Designing a minibinder against a HAD-IIIA family hydrolase

The target was a HAD-IIIA family hydrolase from Bradyrhizobium.

Target sequence: MKPVVFFDRDGVLNEDHGYLFEPGKLQWIEGAREAVKTVNDAGYLAFVVTNQSGVARGFYAEPDVEVLHRGMSDELAKVGARIDAFEYCPHHPNAVVAQYRVACVCRKPGPGMLRMLLGRMPSMSREAF

Starting binder: REGRIVAFFLGPPGSPESSRAFLRALKEFGVDLEEALKILRELAEKLPKLSPRMRRIFDVAEERLEARIR

Folding the sequences together gives this model.
Amino acid sequence: MKPVVFFDRDGVLNEDHGYLFEPGKLQWIEGAREAVKTVNDAGYLAFVVTNQSGVARGFYAEPDVEVLHRGMSDELAKVGARIDAFEYCPHHPNAVVAQYRVACVCRKPGPGMLRMLLGRMPSMSREAF
Amino acid sequence: REGRIVAFFLGPPGSPESSRAFLRALKEFGVDLEEALKILRELAEKLPKLSPRMRRIFDVAEERLEARIR
């Protein structure tokens, strides 16, 4: 089994200006992409786990989060880096959007996103099938 | 069992929620703290361009591991 690095997203990889969802507004933290590449080059897995309560608040939708994460992957690829998987939590117990008003196990500090990613290891190395 | 996973979490400096997420992961997944600390230090040494901001993020993660070992 190989080492795993979990990165928070906002305030670690990108500047946290609140409720970021638009790819054009993404600002990388200096050194973040290089840190991801260093993890990759060591042969370790790099995962992102992020609370995205903006979905729960109705500020953006889950597809917006997924588009942003795809854009981040594209930017990382330009420097030869990759995130092996992203997980996000769209929930909040006080959500404005009713479907996300859930006492979930994935919203940090709950372990659900980490648990999900660790449960998927290590079959990522083989085939799509 | 095939082997043991080593995992650690890089979060924003000064985030209590990040610290609690880390502790929950340690408790649930049984991380070998001394091995995790060794690997984190090795990663930090390999960073080709360590910005002050990224250095601080790694330092906080290291401090968390050290506190749990002691």
């Amino acid at each position: 089994m190989k080492p795993v690095v979990f990165f928070d997203r906002d305030g670690v990889l990108n500047e946290d200006h609140g409720y970021l969802f638009e790819p054009g507004k993404l600002q990388w933290i200096e050194g973040a992409r290089e840190a991801v590449k260093t993890v990759n080059d060591a042969g370790y897995l790099a995962f992102v786990v992020t609370n995205q309560s903006g979905v729960a608040r109705g500020f953006y939708a889950e597809p917006d989060v997924e588009v942003l994460h795809r854009g981040m992957s594209d930017e990382l690829a330009k420097v030869g880096a990759r995130i092996d998987a992203f997980e996000y939590c769209p929930h909040h117990p006080n959500a404005v959007v009713a479907q996300y008003r859930v006492a979930c196990v994935c919203r940090k500090p709950g372990p659900g996103m980490l648990r999900m990613l660790l449960g998927r290891m290590p079959s990522m190395s083989r085939e799509a099938f | 069992r095939e082997g043991r996973i080593v995992a650690f979490f890089l979060g924003p400096p000064g985030s209590p929620e990040s610290s609690r997420a880390f502790l929950r992961a340690l408790k649930e997944f049984g991380v070998d703290l001394e091995e995790a600390l060794k690997i984190l230090r090795e990663l930090a040494e390999k960073l080709p361009k360590l910005s002050p901001r990224m250095r601080r993020i790694f330092d906080v993660a290291e401090e968390r591991l050290e506190a749990r070992i002691r």

All structures and binding changes described here were predicted computationally, not observed experimentally.

1. The first mutant was A7D+P12Y. Binder strand residue Ala7 grazed target Val4 and Phe6, while loop residue Pro12 rested on target Gly11. The predicted verdict was greatly reduced binding. Asp7 pressed against the same hydrophobic pair, and Tyr12 only brushed target Asp8. Burying a charge was plausibly costly, as was losing the proline's fit.

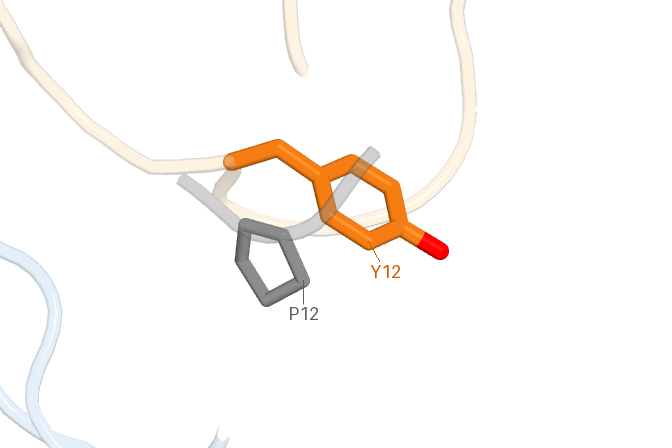
P12Y, with the old binder overlaid on the new pose and no target residue near enough to draw (close-ups show old side chains gray, new ones orange and target residues blue). Throughout, dashed lines are the polar contacts of just the one model drawn; the description keeps to bonds found in a majority of the models.

2. In L10W+F29W, binder Leu10 had skimmed target Phe6 and Asp8, and Phe29, in binder helix 1, had met target Leu114, Arg115 and Leu118. Binding-wise, the mutant was predicted to be badly impaired. Trp10 grazed target Val12, and Trp29 added target Pro111, which binder Glu28 lost. Either tryptophan may have been too bulky.

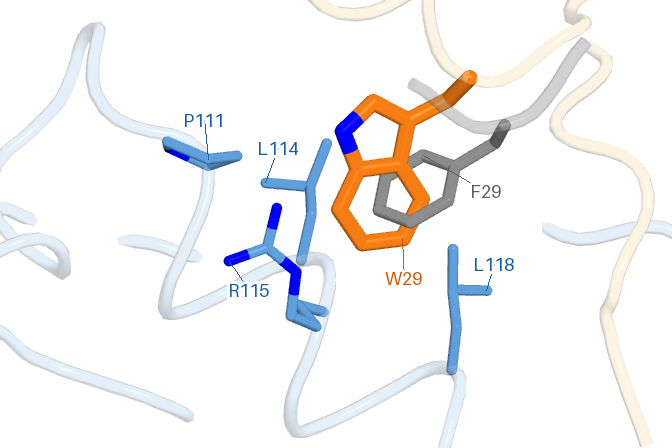
F29W beside target Pro111, Leu114, Arg115 and Leu118.

3. G3D+S15Q changed binder loop residues: Gly3 had brushed target Met1, and Ser15 had no lasting partner. In a word, the prediction was better, and this became the baseline. Asp3 and Gln15 only grazed target Met1 and Asp16, respectively, which explained little. The benefit may have been indirect, since binder Ala7 settled against target Val4, and binder Phe22 against target Phe6 and Val49.

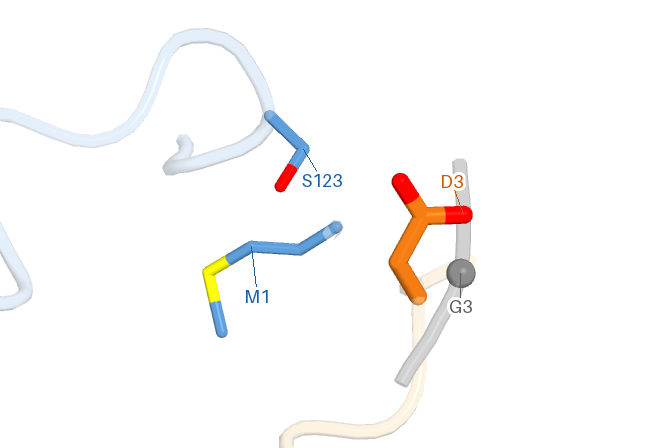
G3D with target Met1 and Ser123.

4. V6M+L10F altered binder residues whose backbones hydrogen-bonded along a target strand. Val6 had contacted target Pro3, and Leu10 now lay against target Val5 and Phe7. The computed verdict was sharply reduced binding. Those interactions survived and Met6 reached target Met1, but binder Phe22 lost target Lys108 and binder Leu26 lost target Phe6. Extra bulk perhaps displaced helix 1.

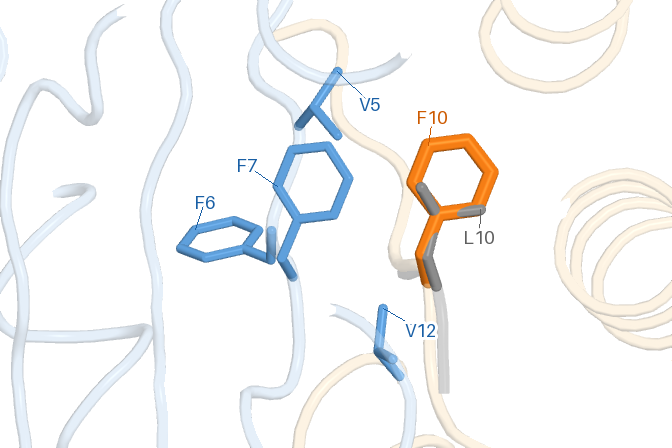
L10F among target Val5, Phe6, Phe7 and Val12.

5. F8W+L47V replaced binder strand residue Phe8, which sat on target Val5, and loop residue Leu47, which met target Ala35 and Thr38. Modelled binding was severely impaired. Val47 kept its partners, while Trp8 extended to target Pro3 and Tyr44. Binder Ile39 lost that proline, suggesting that the larger ring crowded its neighbor.

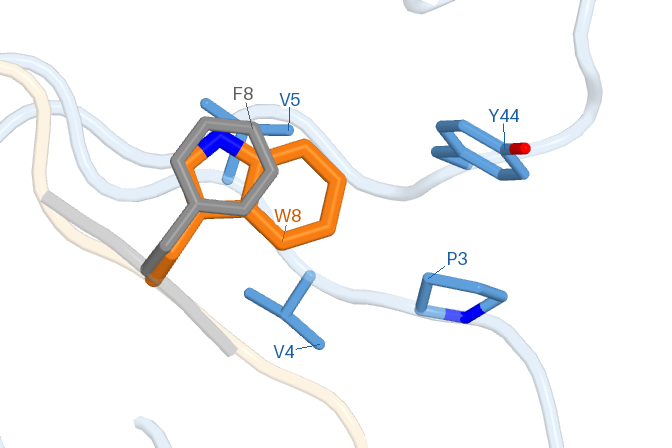
F8W near target Pro3, Val4, Val5 and Tyr44.

6. Before A7D+L26Q, binder Ala7 had touched target Val4 and Phe6, and Leu26, in helix 1, had touched target Phe6 and Leu114. In short, the prediction was far worse. Asp7 stayed against its hydrophobic neighbors, while Gln26 made no persistent contact. Both substitutions brought polar groups to a greasy patch, probably with little compensation for shedding water.

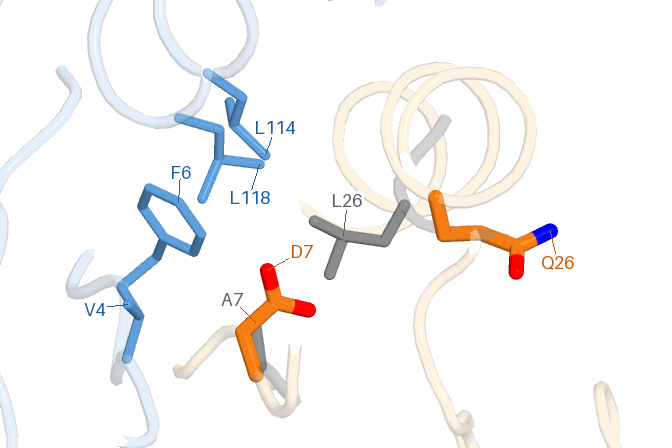
A7D+L26Q with target Val4, Phe6, Leu114 and Leu118.

7. P13L+S51N involved binder loops, where Pro13 had grazed target Gly11 and Ser51 had hydrogen-bonded to the backbone of target Glu30. The predicted verdict was essentially unchanged binding, and the baseline stood. Leu13 found no stable partner. Asn51 lost the hydrogen bond but lay against target Glu30 and Gly31, possibly an even trade.

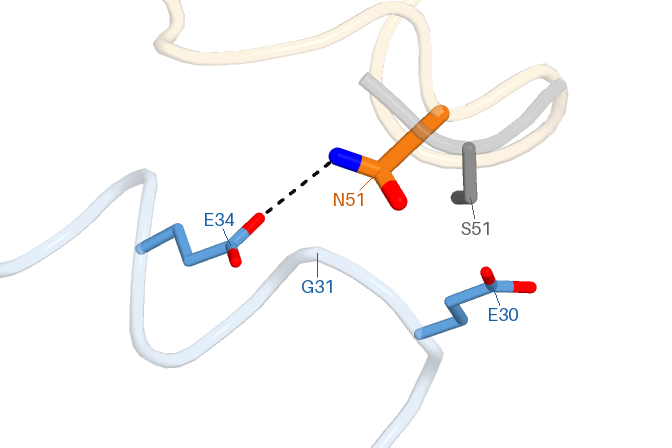
S51N beside target Glu30, Gly31 and Glu34.

8. In I39W+R53L, Ile39 of binder helix 2 had contacted target Pro3 and Tyr44. Arg53 of helix 3 had touched target Ile29 and formed a salt bridge with target Glu15. Binding-wise, the modelled mutant was impaired. Trp39 kept its partners and added a backbone hydrogen bond to the tyrosine, while Leu53 retained only the isoleucine. The missing charge pair or the added bulk could have been responsible.

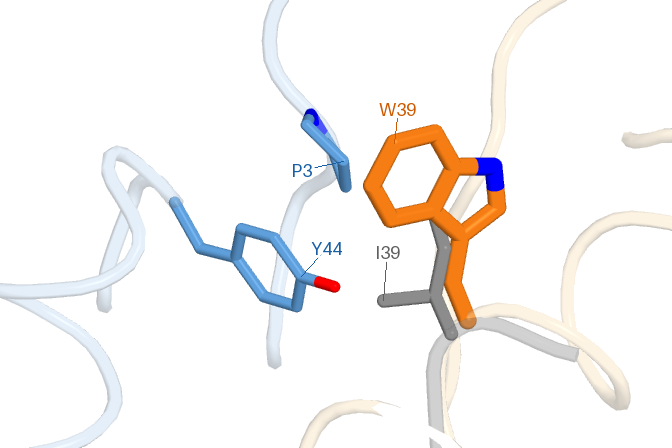
I39W against target Pro3 and Tyr44.

9. F9W+L10Y changed the binder strand, where Phe9 had met target Phe6, Asp8 and Val49, and Leu10 had met target Val5 and Phe7. Summed up, the prediction was much worse. Tyr10 preserved its contacts and Trp9 added target Phe7 and Lys108, yet binder Val6, Ala7 and Leu26 all lost contacts. Larger rings likely disturbed the surrounding fit.

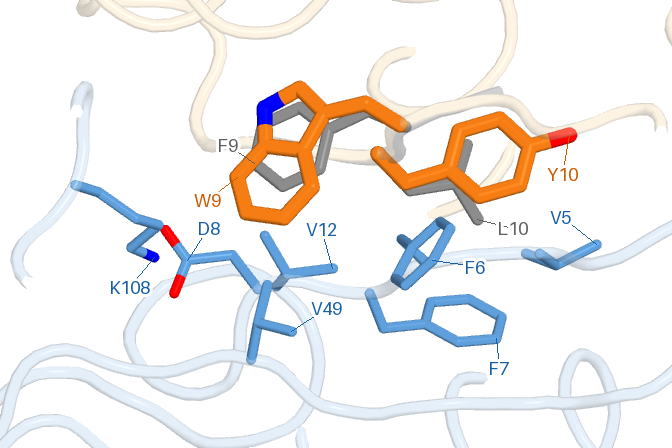
F9W+L10Y amid target Val5, Phe6, Phe7, Asp8, Val49 and Lys108.

10. Before K46R+M54I, Lys46 in binder helix 2 had skimmed target Thr38, and Met54 in helix 3 had covered target Gly31, Ala32 and Ala35. The computed verdict was roughly unchanged binding, so neither substitution was kept. Arg46 reached target Ala42, and Ile54 exchanged target Ala35 for Ile29. Gains and losses apparently cancelled.

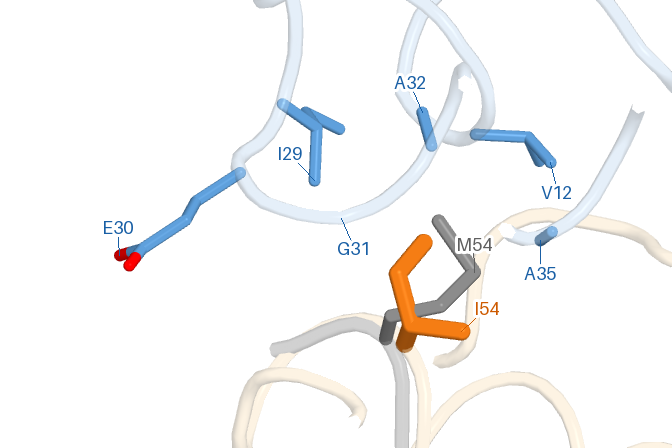
M54I near target Ile29, Gly31, Ala32 and Ala35.

11. V6P+F29E replaced binder Val6, next to target Pro3, and binder Phe29, then against target Arg115 and Leu118. Predicted binding was improved, and the mutant became the baseline. Pro6 kept valine's contact and its backbone hydrogen bond with target Val4. Glu29 formed salt bridges with target Arg115 and Arg120, plus a backbone hydrogen bond to the latter. An acid probably suited this basic edge, though proline may also have helped by stiffening the approach to the strand.

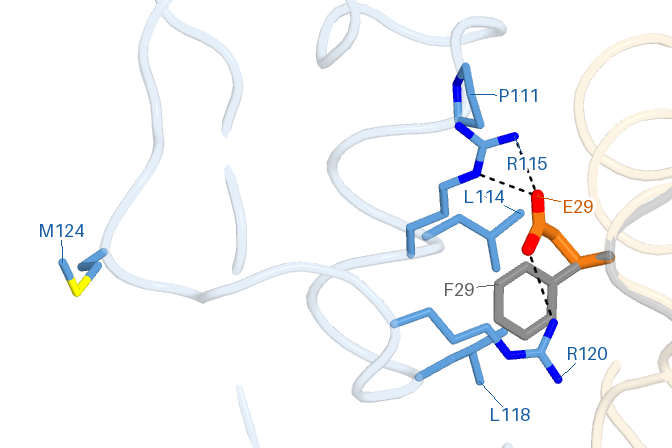
F29E with target Leu114, Arg115, Leu118 and Arg120.

12. F22Y+L26M lay in binder helix 1. Phe22 had contacted target Phe6, Val49, Lys108 and Leu114, while Leu26 now met target Phe6. In a word, the prediction was better, and both substitutions joined the baseline. Tyr22 traded target Phe6 for Pro109, and Met26 spanned target Phe6 and Leu114. Flexible, nonpolar methionine may have filled this patch as glutamine could not, although its share of the gain was not isolated.

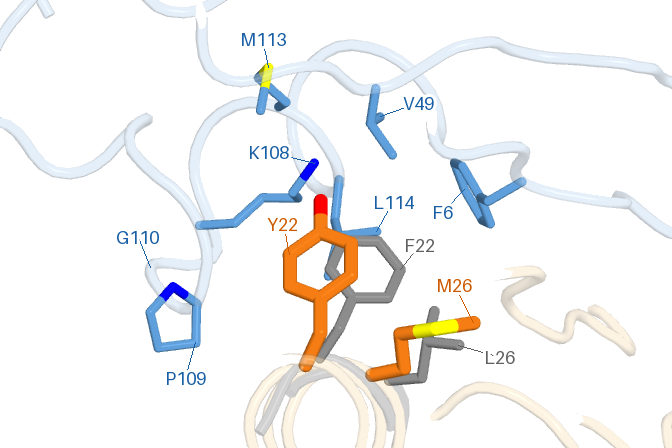
F22Y+L26M among target Phe6, Val49, Lys108, Pro109 and Leu114.

13. In F9I+I39N, binder Phe9 had reached target Phe6, Asp8 and Val49, and binder Ile39 had bridged target Pro3 and Tyr44. The modelled verdict was reduced binding. Ile9 retained only target Phe6, and Asn39 only target Tyr44. Both presumably covered less hydrophobic surface.

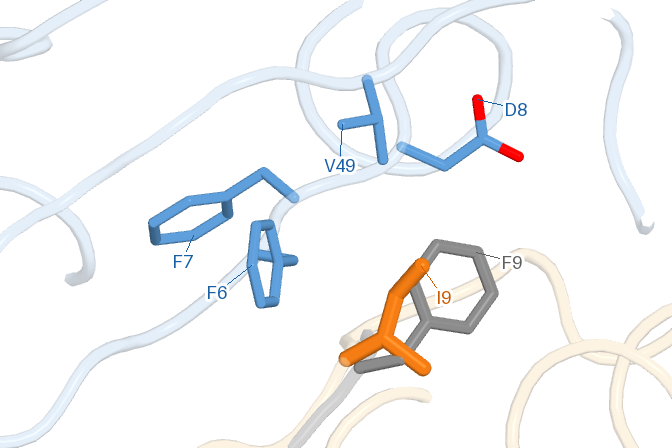
F9I beside target Phe6, Phe7, Asp8 and Val49.

14. F8Y+K46P changed binder Phe8, on target Val5, and binder Lys46, in glancing contact with target Thr38. Binding-wise, the mutant was predicted to be greatly impaired. Tyr8 kept the same interactions, Pro46 had no steady partner, and binder Leu47 and Pro48 left target Ala35 and Glu34. Proline may have distorted helix 2, or the new hydroxyl may have been poorly accommodated.

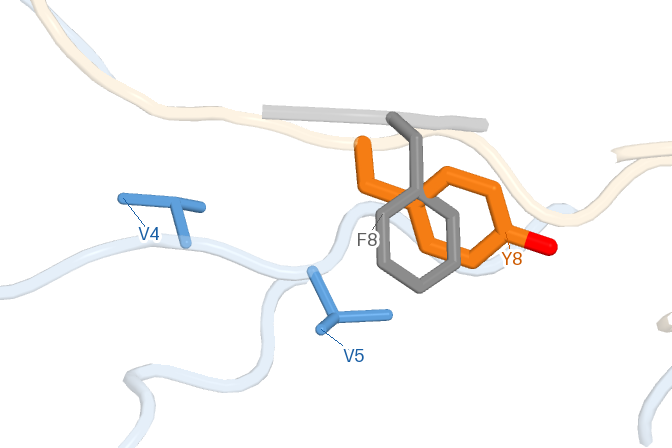
F8Y with target Val4 and Val5.

15. Before L47M+R53K, binder Leu47 had touched target Ala35, and binder Arg53 had engaged target Glu15 and Ile29. In a word, the prediction was neutral, leaving the baseline in place. Met47 added target Thr38, and Lys53 preserved both partners, salt bridge included. Either positive side chain seemed adequate there.

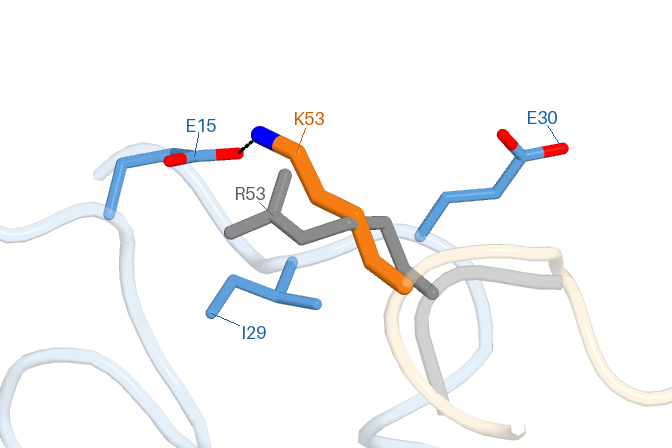
R53K near target Glu15, Ile29 and Glu30.

16. F8R+A21L replaced binder Phe8, against target Val5, and Ala21 of helix 1, against target Pro109. The predicted verdict was much reduced binding. Leu21 kept its contact, while Arg8 held its backbone hydrogen bonds but lost the valine. Strand pairing alone probably could not make up for the missing hydrophobic contact.

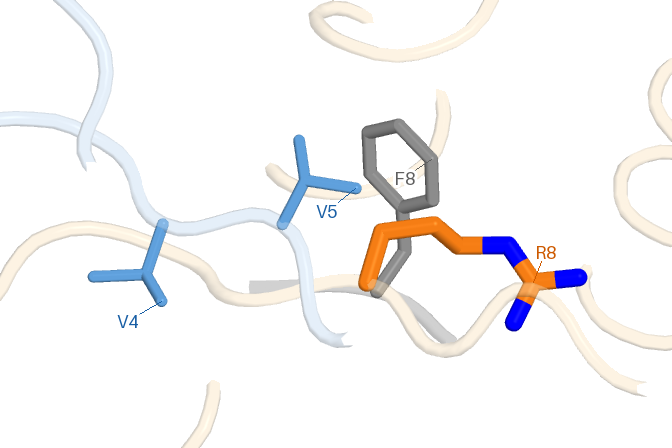
F8R beside target Val4 and Val5.

The best design was mutant 12, carrying G3D+V6P+S15Q+F22Y+L26M+F29E. Its interface was confidently modelled, and it was predicted to bind far better than the starting binder.

Final binder: REDRIPAFFLGPPGQPESSRAYLRAMKEEGVDLEEALKILRELAEKLPKLSPRMRRIFDVAEERLEARIR

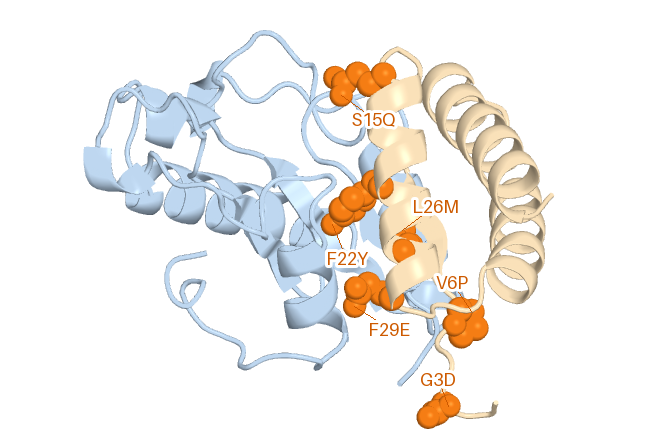
The final complex, with the target pale blue, the binder pale orange and the substituted side chains as orange spheres.

Overall, the predictions favored a binder strand hydrogen-bonded to the backbone of target Val4, Phe6 and Asp8, with small Ala7 followed by hydrophobic Phe8, Phe9 and Leu10. In binder helix 1, they favored an aromatic at 22 near target Val49, a nonpolar chain at 26 against target Phe6 and Leu114, and an acid at 29 facing target Arg115. Binder Ile39, Leu43 and Met54 covered the target helix around Ala35 and its surroundings, while a positive charge at binder position 53 matched target Glu15.

The predictions disfavored mutants with aspartate at binder position 7, replacements for Phe8, Phe9 or Ile39, aromatics at 10, glutamine at 26, tryptophan at 29 or proline at 46. Because substitutions came in pairs, each preference remained an inference, but matching size and polarity appeared to matter more than adding contacts.